The target is an NADP-dependent oxidoreductase domain-containing protein from Ogataea haglerorum.

Target sequence: MAPAQSLLLNTGRKIPTVGLGVYKTPAEQCTSLIYEALNVGYRHIDSAALYDNEEEVCEGIAQWLAEDPSRKREDIFYTTKIGDGSHGYEKAKNAIKVSLEKAKKIQYIDLILIHSPQSDGERRHGTWKALEEAYEAGTVKNIGVSNYGVKHLKELLAYPDLKRPESCRPRGRENGREVQQNRRSDPHKVVSRTRFHHPAEDRHQGPTGPEPRRVQL

Starting binder sequence: GLKVKHSFVIDFGKISVVVNIQEGDEEKPYVVNMDPDDLDDGTVTVDHVDEDGNVIKVPVDLNADDDDDD

Predicted structure:
């Protein structure tokens, strides 16, 4: 069995490589499905507000953790997402509050994503601000975006009030020359460039067609 | 077949690209950590191990943000 079944995120936290998505899993089946999935080794559970099953998913996690004191909350990675109808600072703040209430038995959420960019620039900005506040409060350990391309990601990175780690976190590293070293092919930045070749992917969509779910394992 | 999606985890301007590859009922994540300055490169490739143990190179085009999701 491979013990290193997690990947390191830029926050210093780890995301487990064996994960289960619960898209369109009926809520009444989720608690038992999650419990069984954890028994067989899943450690990342991926839901969304749109899936209408967050509370039942979290109940399954909580039951599994409570059954055996050697099971640690930090070994489970729970992801959920803010739906498009909840974009904007006040709506997103409320959506996060609802997701946190549904996750109260497991104490925190490991990752909340903006589910897609489909609103407008002002509402996307407010949504991100609400997420940053939850991240700073410690109730959400990582924040991010889904279904963004580079255009929308650059919009986000250009927010004038974006939280940045200017002095909050030491890098343990020298700056100044990073750019020069990068051009010399430093293939050892493997985590940031694991790949072999550039592809031509089928970029057309159905970005998510009829997504099966992780079905009952 | 394979369905490939990606998302970005962002902490104070640093980026992890989380690539989820769905094969059948299983979803496997991969992480590429990158600087924002590398976004214009536009592509990452992950080494996906299929259920038979074969390594398949799966390209992810970050510039193919398809505005049809808008």

All structures here are computed, and every gain, loss or lack of change in binding is a computational estimate rather than a measurement.

The first mutant, G24Y + V46I, is predicted to be severely damaging. Neither Gly24, in a binder loop, nor Val46, on its fourth strand, has a persistent target contact, and the mutant cannot be placed on the target with confidence. Replacing a loop glycine with a bulky ring may strain the binder's fold, but the two mutations cannot be separated. The starting sequence remains the working design.

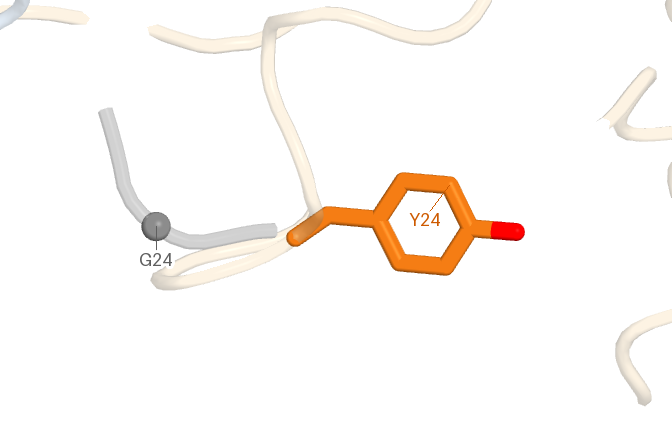
G24Y overlaid on the earlier complex, with no target residue near enough to draw; close-ups show the old side chain in gray, the new in orange and target residues in blue. The close-ups each come from a single predicted structure, whose polar contacts are dashed; some don't hold up in repeat predictions, and the text doesn't count them.

With D11H, computed binding goes up. Asp11, on the binder's first strand, rests against target Thr11 and Tyr135 and hydrogen bonds to the tyrosine. His11 does the same, while the binder settles differently and its Ile10 loses touch with target Leu153. The contacts alone do not explain the gain, though a largely neutral imidazole may be cheaper to bury beside an aromatic ring than a carboxylate. This mutant becomes the working design.

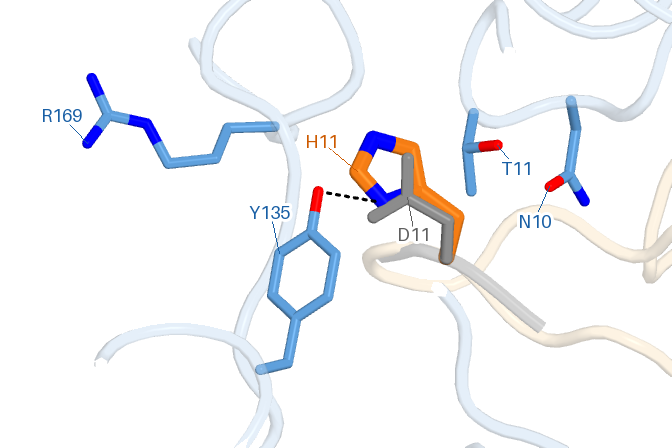
D11H with target Asn10, Thr11, Tyr135 and Arg169.

A64K is a poorer predicted binder. Ala64, in a loop of the binder's tail, has no lasting partner, and the lysine only grazes target Tyr148 and Gly149. As the binder moves, its Asn63 leaves target Val150, although His6 and Asp65 gain hydrogen bonds to the target's Tyr148 backbone and His152, respectively, and Ile10 recovers Leu153. Disturbing the tail beside Val150 may be the cost, but the evidence is mixed. Ala64 stays.

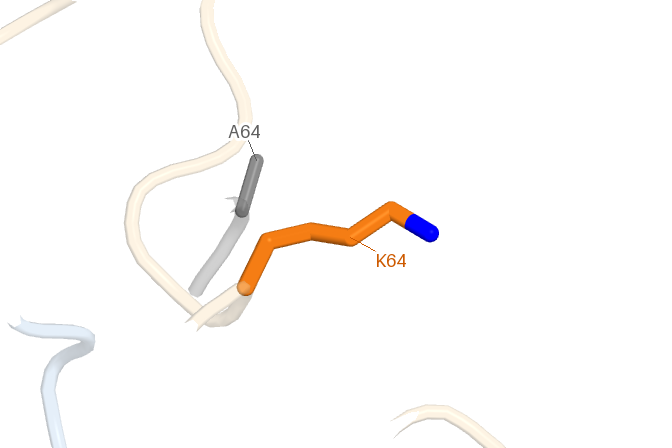
A64K, with the old binder superimposed on the new complex and no target residue close enough to show.

P59V is predicted to be tolerated. Neither proline nor valine at this site on the binder's fifth strand engages the target consistently. A repositioning brings binder Asp66 against target Asn147, but also puts binder Glu27 near the like charge of target Asp46. With no net benefit, the mutation is left behind.

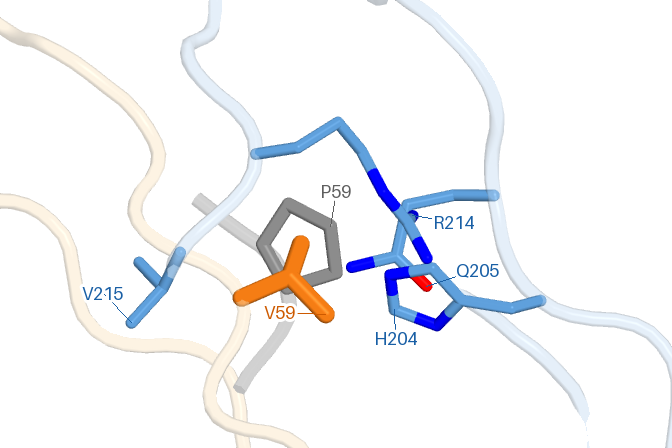
P59V with target His204, Gln205, Arg214 and Val215.

The double mutant F12Q + D50L outperforms the working design in silico. Phe12, in the loop after the binder's first strand, lies against target Tyr135, Lys163, Arg164 and Pro165; Gln12 keeps only Arg164 and Pro165. Position 50, on the fourth strand, stays clear of the target as either residue. Elsewhere, binder Ile10 regains Leu153, and binder Asp25 and Glu27 form main-chain hydrogen bonds with target Gly21 and Gly19, respectively. A polar amide may suit this partly charged patch, or Leu50 may stabilize its own strand, so neither can take the credit alone. Both are carried forward.

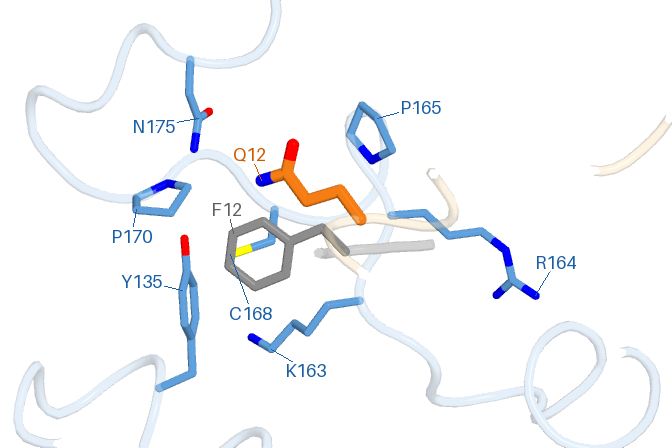
F12Q with surrounding target residues, including Tyr135, Lys163, Arg164 and Pro165.

Computed binding goes down with H11V. In the working design, His11 touches target Asn10, Thr11 and Tyr135 and hydrogen bonds to the tyrosine. Valine still meets Thr11 and Tyr135, but loses Asn10 and has no polar group for the hydrogen bond. A new contact between binder Ile15 and target Leu157 does not make up the difference. The site seems to want more than hydrophobic bulk, and His11 is retained.

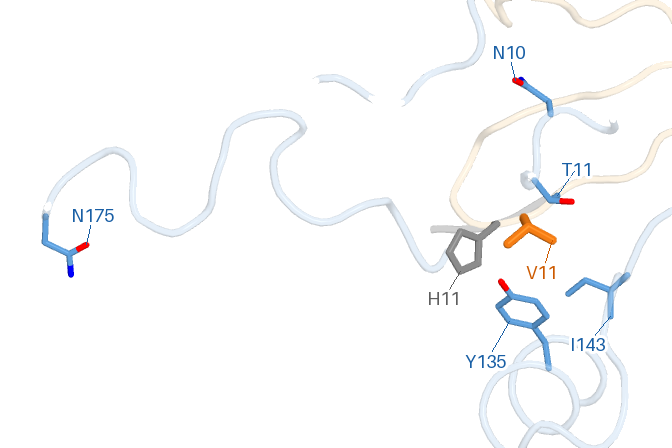
H11V with target Asn10, Thr11, Tyr135, Ile143 and Asn175.

Q12N leaves predicted binding essentially unchanged. Shorter by a methylene, the binder's asparagine still touches target Pro165 but no longer reaches Arg164. That contact apparently contributes little, and either amide serves in this loop. The working design keeps Gln12.

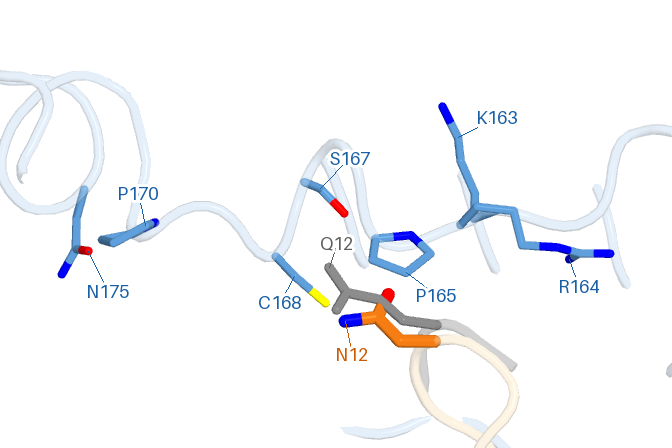
Q12N with nearby target residues, including Lys163, Arg164 and Pro165.

E51L is also neutral in silico and is not adopted. This binder loop position has no regular target partner before or after. Binder Val9 picks up target Leu9, while the Ile10 contact with Leu153 and the main-chain bonds from binder Asp25 and Glu27 disappear. Losing those bonds without a penalty suggests that they are not central to the interface.

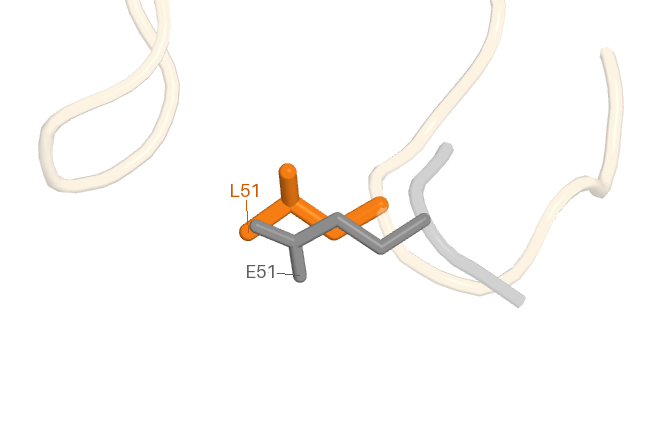
E51L, with the old binder overlaid on the new complex and no target residue within drawing range.

M34Q is predicted to be tolerated, without an advantage. Met34, on the binder's third strand, has no sustained contact with the target, and neither does the more polar glutamine. Binder Ile15 gains target Leu153, and binder Asn33 gives up its hydrogen bond to the backbone of target Leu8, changes that may simply offset each other. Met34 stays.

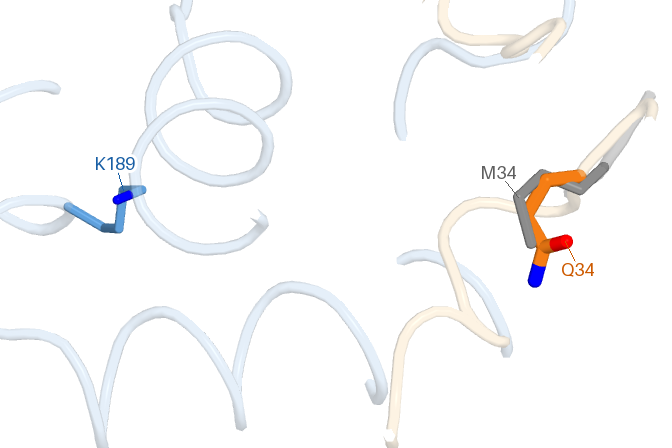
M34Q with target Lys189.

F8W + H11E underperforms in silico. Binder Phe8, on the first strand, pairs its backbone with target Val145 and sets its ring among Val145, Tyr148 and Leu153. Tryptophan preserves the pairing and the aliphatic contacts, but trades packing on Tyr148 for a hydrogen bond to its backbone. Glu11 keeps Thr11 and the bond to Tyr135 but loses target Asn10. Binder Ser16 also loses a hydrogen bond to Asn10, while binder His6 and Asn33 gain others. The indole may be too large, or an acid at position 11 may again be inferior to histidine; this mutant cannot tell us which. Both mutations are discarded.

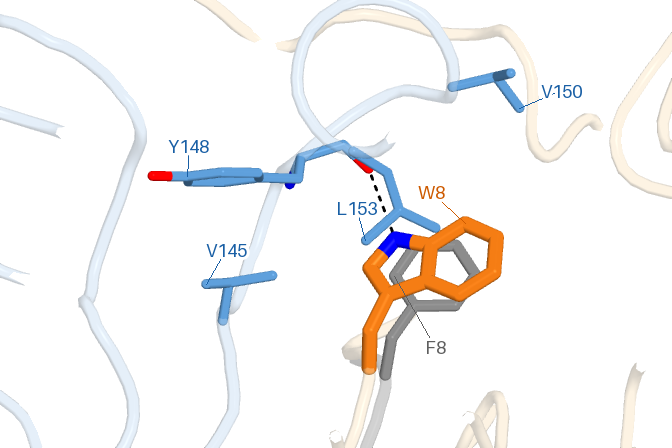
F8W with target Val145, Tyr148, Val150 and Leu153.

Computed binding holds level with S16V + E51D. Ser16, on the binder's second strand, hydrogen bonds to target Asn10, whereas valine merely leans against it, and position 51 remains out of contact. Binder Ile10 gains target Val145, while binder Val31 loses target Leu9 and Asn33 loses its bond to Leu8. The serine hydroxyl looks dispensable, at least in this combination. The working design is unchanged.

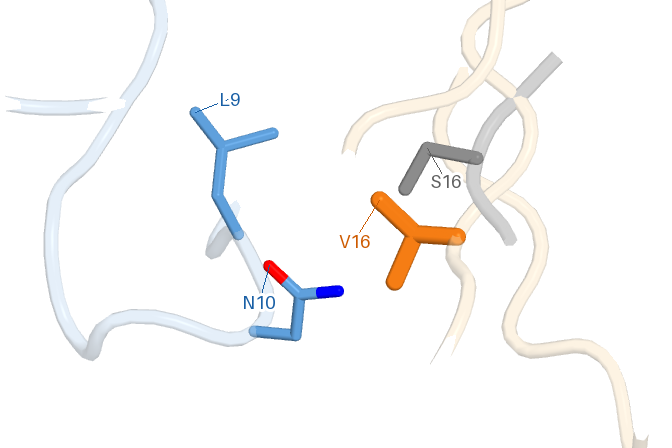
S16V with target Leu9 and Asn10.

I10V is neither a better nor a poorer predicted binder. Ile10 pairs through its backbone with target Ile143 and reaches into a hydrophobic cluster of Trp128, Leu153 and Leu156. The shorter valine keeps the pairing and Trp128 but falls short of the leucines. Meanwhile binder Ile15 closes on target Leu153 and Leu157, which may compensate for the missing methyl group. Ile10 is kept.

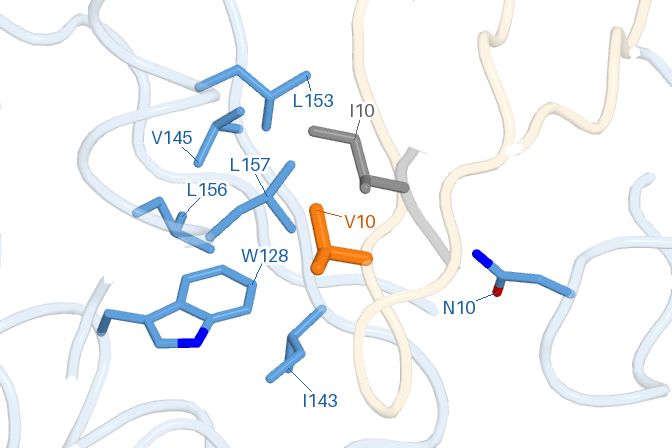
I10V with surrounding target residues, including Trp128, Ile143, Leu153 and Leu156.

With I15Y, computed binding again stays about the same. Ile15, on the binder's second strand, only brushes target Asn10, Leu153 and Leu157. Tyrosine packs properly against the leucines and makes a backbone-mediated hydrogen bond with Asn10. However, binder Ile10 loses Leu153, and His11 and Ser16 each lose a contact with Asn10. Despite some gains farther away, such as binder Leu39 meeting target Val150, the ring seems mostly to take over surface that its neighbors already use. It is not carried forward.

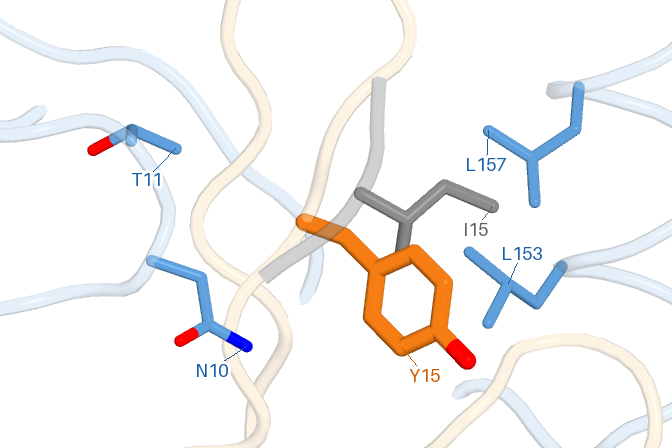
I15Y with target Asn10, Thr11, Leu153 and Leu157.

E51D on its own is predicted to be tolerated. It shortens an acidic binder side chain that has no steady hold on the target, and no contacts are gained or lost. This also suggests that it was not masking a sizeable effect of S16V earlier. Glu51 remains.

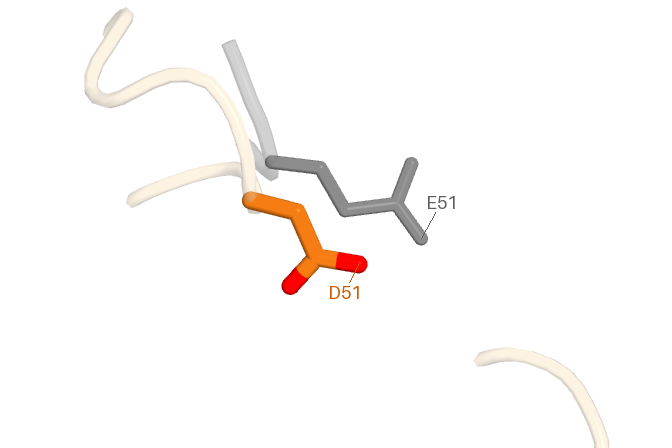
E51D, with the old binder placed on the new complex and no target residue near enough to appear.

V18D + D40W is a much poorer predicted binder. Val18, on the binder's second strand, lightly touches target Leu9 and Ile15, while Asp40, in the binder's helix, forms a salt bridge with target Lys154. The mutant gives no reliable complex, so there are no new contacts to inspect. A charge in that hydrophobic setting could upset either the fold or the interface, and tryptophan cannot make the salt bridge. Either or both may be responsible, and the pair is rejected.

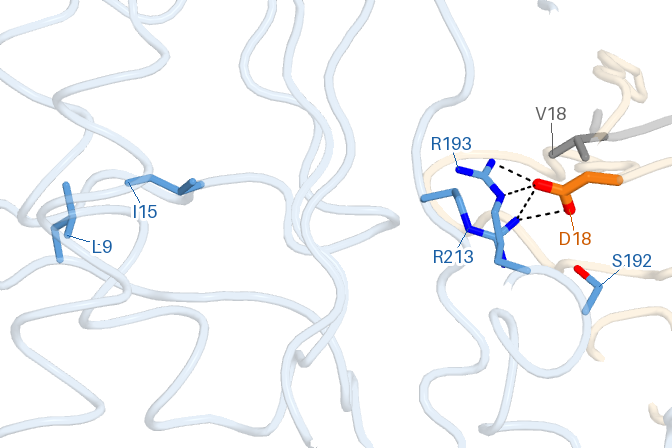
V18D with target Leu9, Ile15, Ser192, Arg193 and Arg213.

E27T + P36W has little net effect in silico. Glu27, on the binder's third strand, has a main-chain bond to target Gly19 but sits close to the negative charge of target Asp46; Thr27 leaves that site and skims target Arg193 and Leu217. In the binder's helix, Trp36 extends the proline's contact with target Leu157 to Leu162. Among other changes, the bridge from binder Asp40 to Lys154 is lost, so its loss alone probably does not explain the previous mutant's collapse. Less repulsion and more packing may balance the losses here. Neither mutation is kept.

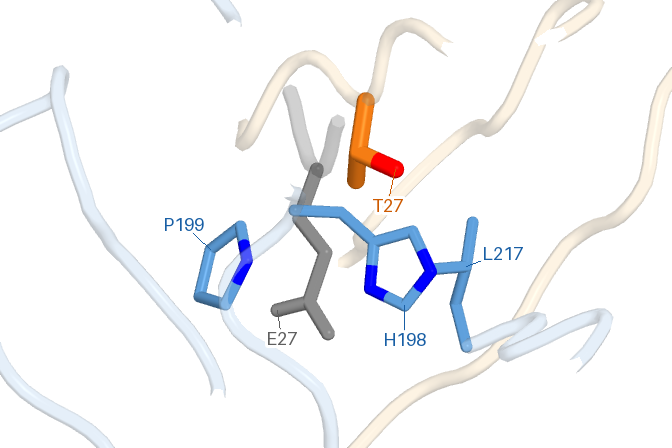
E27T with target His198, Pro199 and Leu217, the old binder superimposed on the new complex.

The charge reversal E51K makes no appreciable difference to computed binding and is set aside. The lysine finds no stable target partner. As with leucine here, binder Ile10 loses Leu153 and the Asp25 and Glu27 main-chain bonds go, while binder Asp66 gains a hydrogen bond with target Asn147. Acidic, basic and hydrophobic residues all behave alike at position 51, as expected away from the interface.

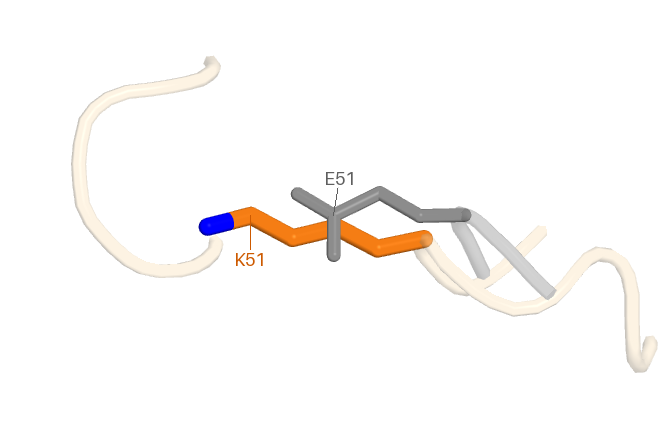
E51K, with the old binder overlaid on the new complex and no target residue close enough to draw.

S7Y is predicted to be advantageous. Ser7, on the binder's first strand, touches target Leu113 and Ser146. Tyrosine keeps both and reaches Leu111, plausibly covering hydrophobic sheet surface that serine is too small to fill. The binder also readjusts: its Ile10 exchanges target Leu153 for Val145, Pro29 meets target Leu7, and Asp38 forms a salt bridge with target Arg193. The Asp25 and Glu27 main-chain bonds are lost again, without preventing the gain. This mutant becomes the working design.

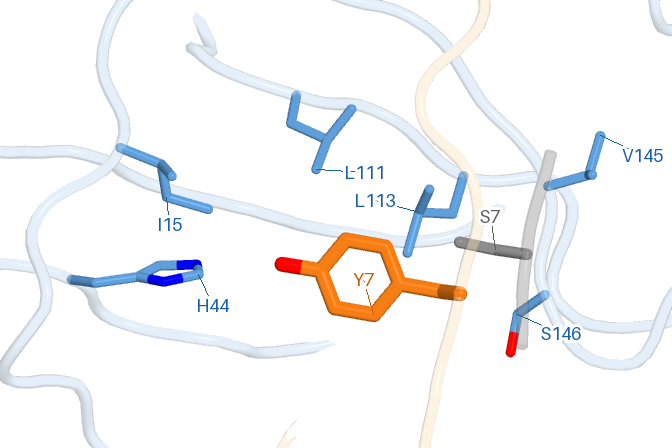
S7Y with target Ile15, His44, Leu111, Leu113, Val145 and Ser146.

The best design of the run is therefore S7Y + D11H + F12Q + D50L, a far better predicted binder than the starting sequence, with a confidently modelled interface.

Final binder sequence: GLKVKHYFVIHQGKISVVVNIQEGDEEKPYVVNMDPDDLDDGTVTVDHVLEDGNVIKVPVDLNADDDDDD

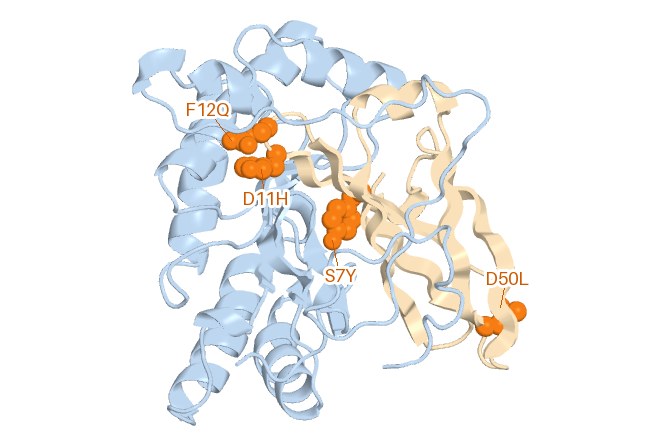
The whole final complex, with the target in pale blue, the binder in pale orange and the side chains that differ from the start as orange spheres.

For this target, the predictions favor a binder strand that pairs with the backbone of target Ile143 and Val145, through binder positions 10 and 8, and presents hydrophobic side chains along it. Position 7 does better with tyrosine than serine against target Leu111 and Leu113, and binder Val9 also covers Leu111. Phe8 suits the pocket of target Val145, Tyr148 and Leu153, while position 10 takes isoleucine or valine against Trp128. Where the strand ends, the preference turns polar: histidine at 11, hydrogen bonded to target Tyr135, and glutamine or asparagine at 12 beside target Pro165, although the benefit of glutamine is seen only together with D50L.

Around that strand, the modelled interface uses nonpolar binder residues at 15 and 39 on the target helix carrying Leu153, and at 29 and 31 on target Leu7. Binder Asp38 and Asp40 meet target Arg193 and Lys154, though neither bridge is shown to be essential. Little is gained by the substitutions tried at positions 34, 51 and 59, which lie off the interface. The predictions argue against valine at 11, lysine at 64 and the combination F8W + H11E, and most strongly against G24Y + V46I and V18D + D40W, where the responsible mutation in each pair remains unresolved.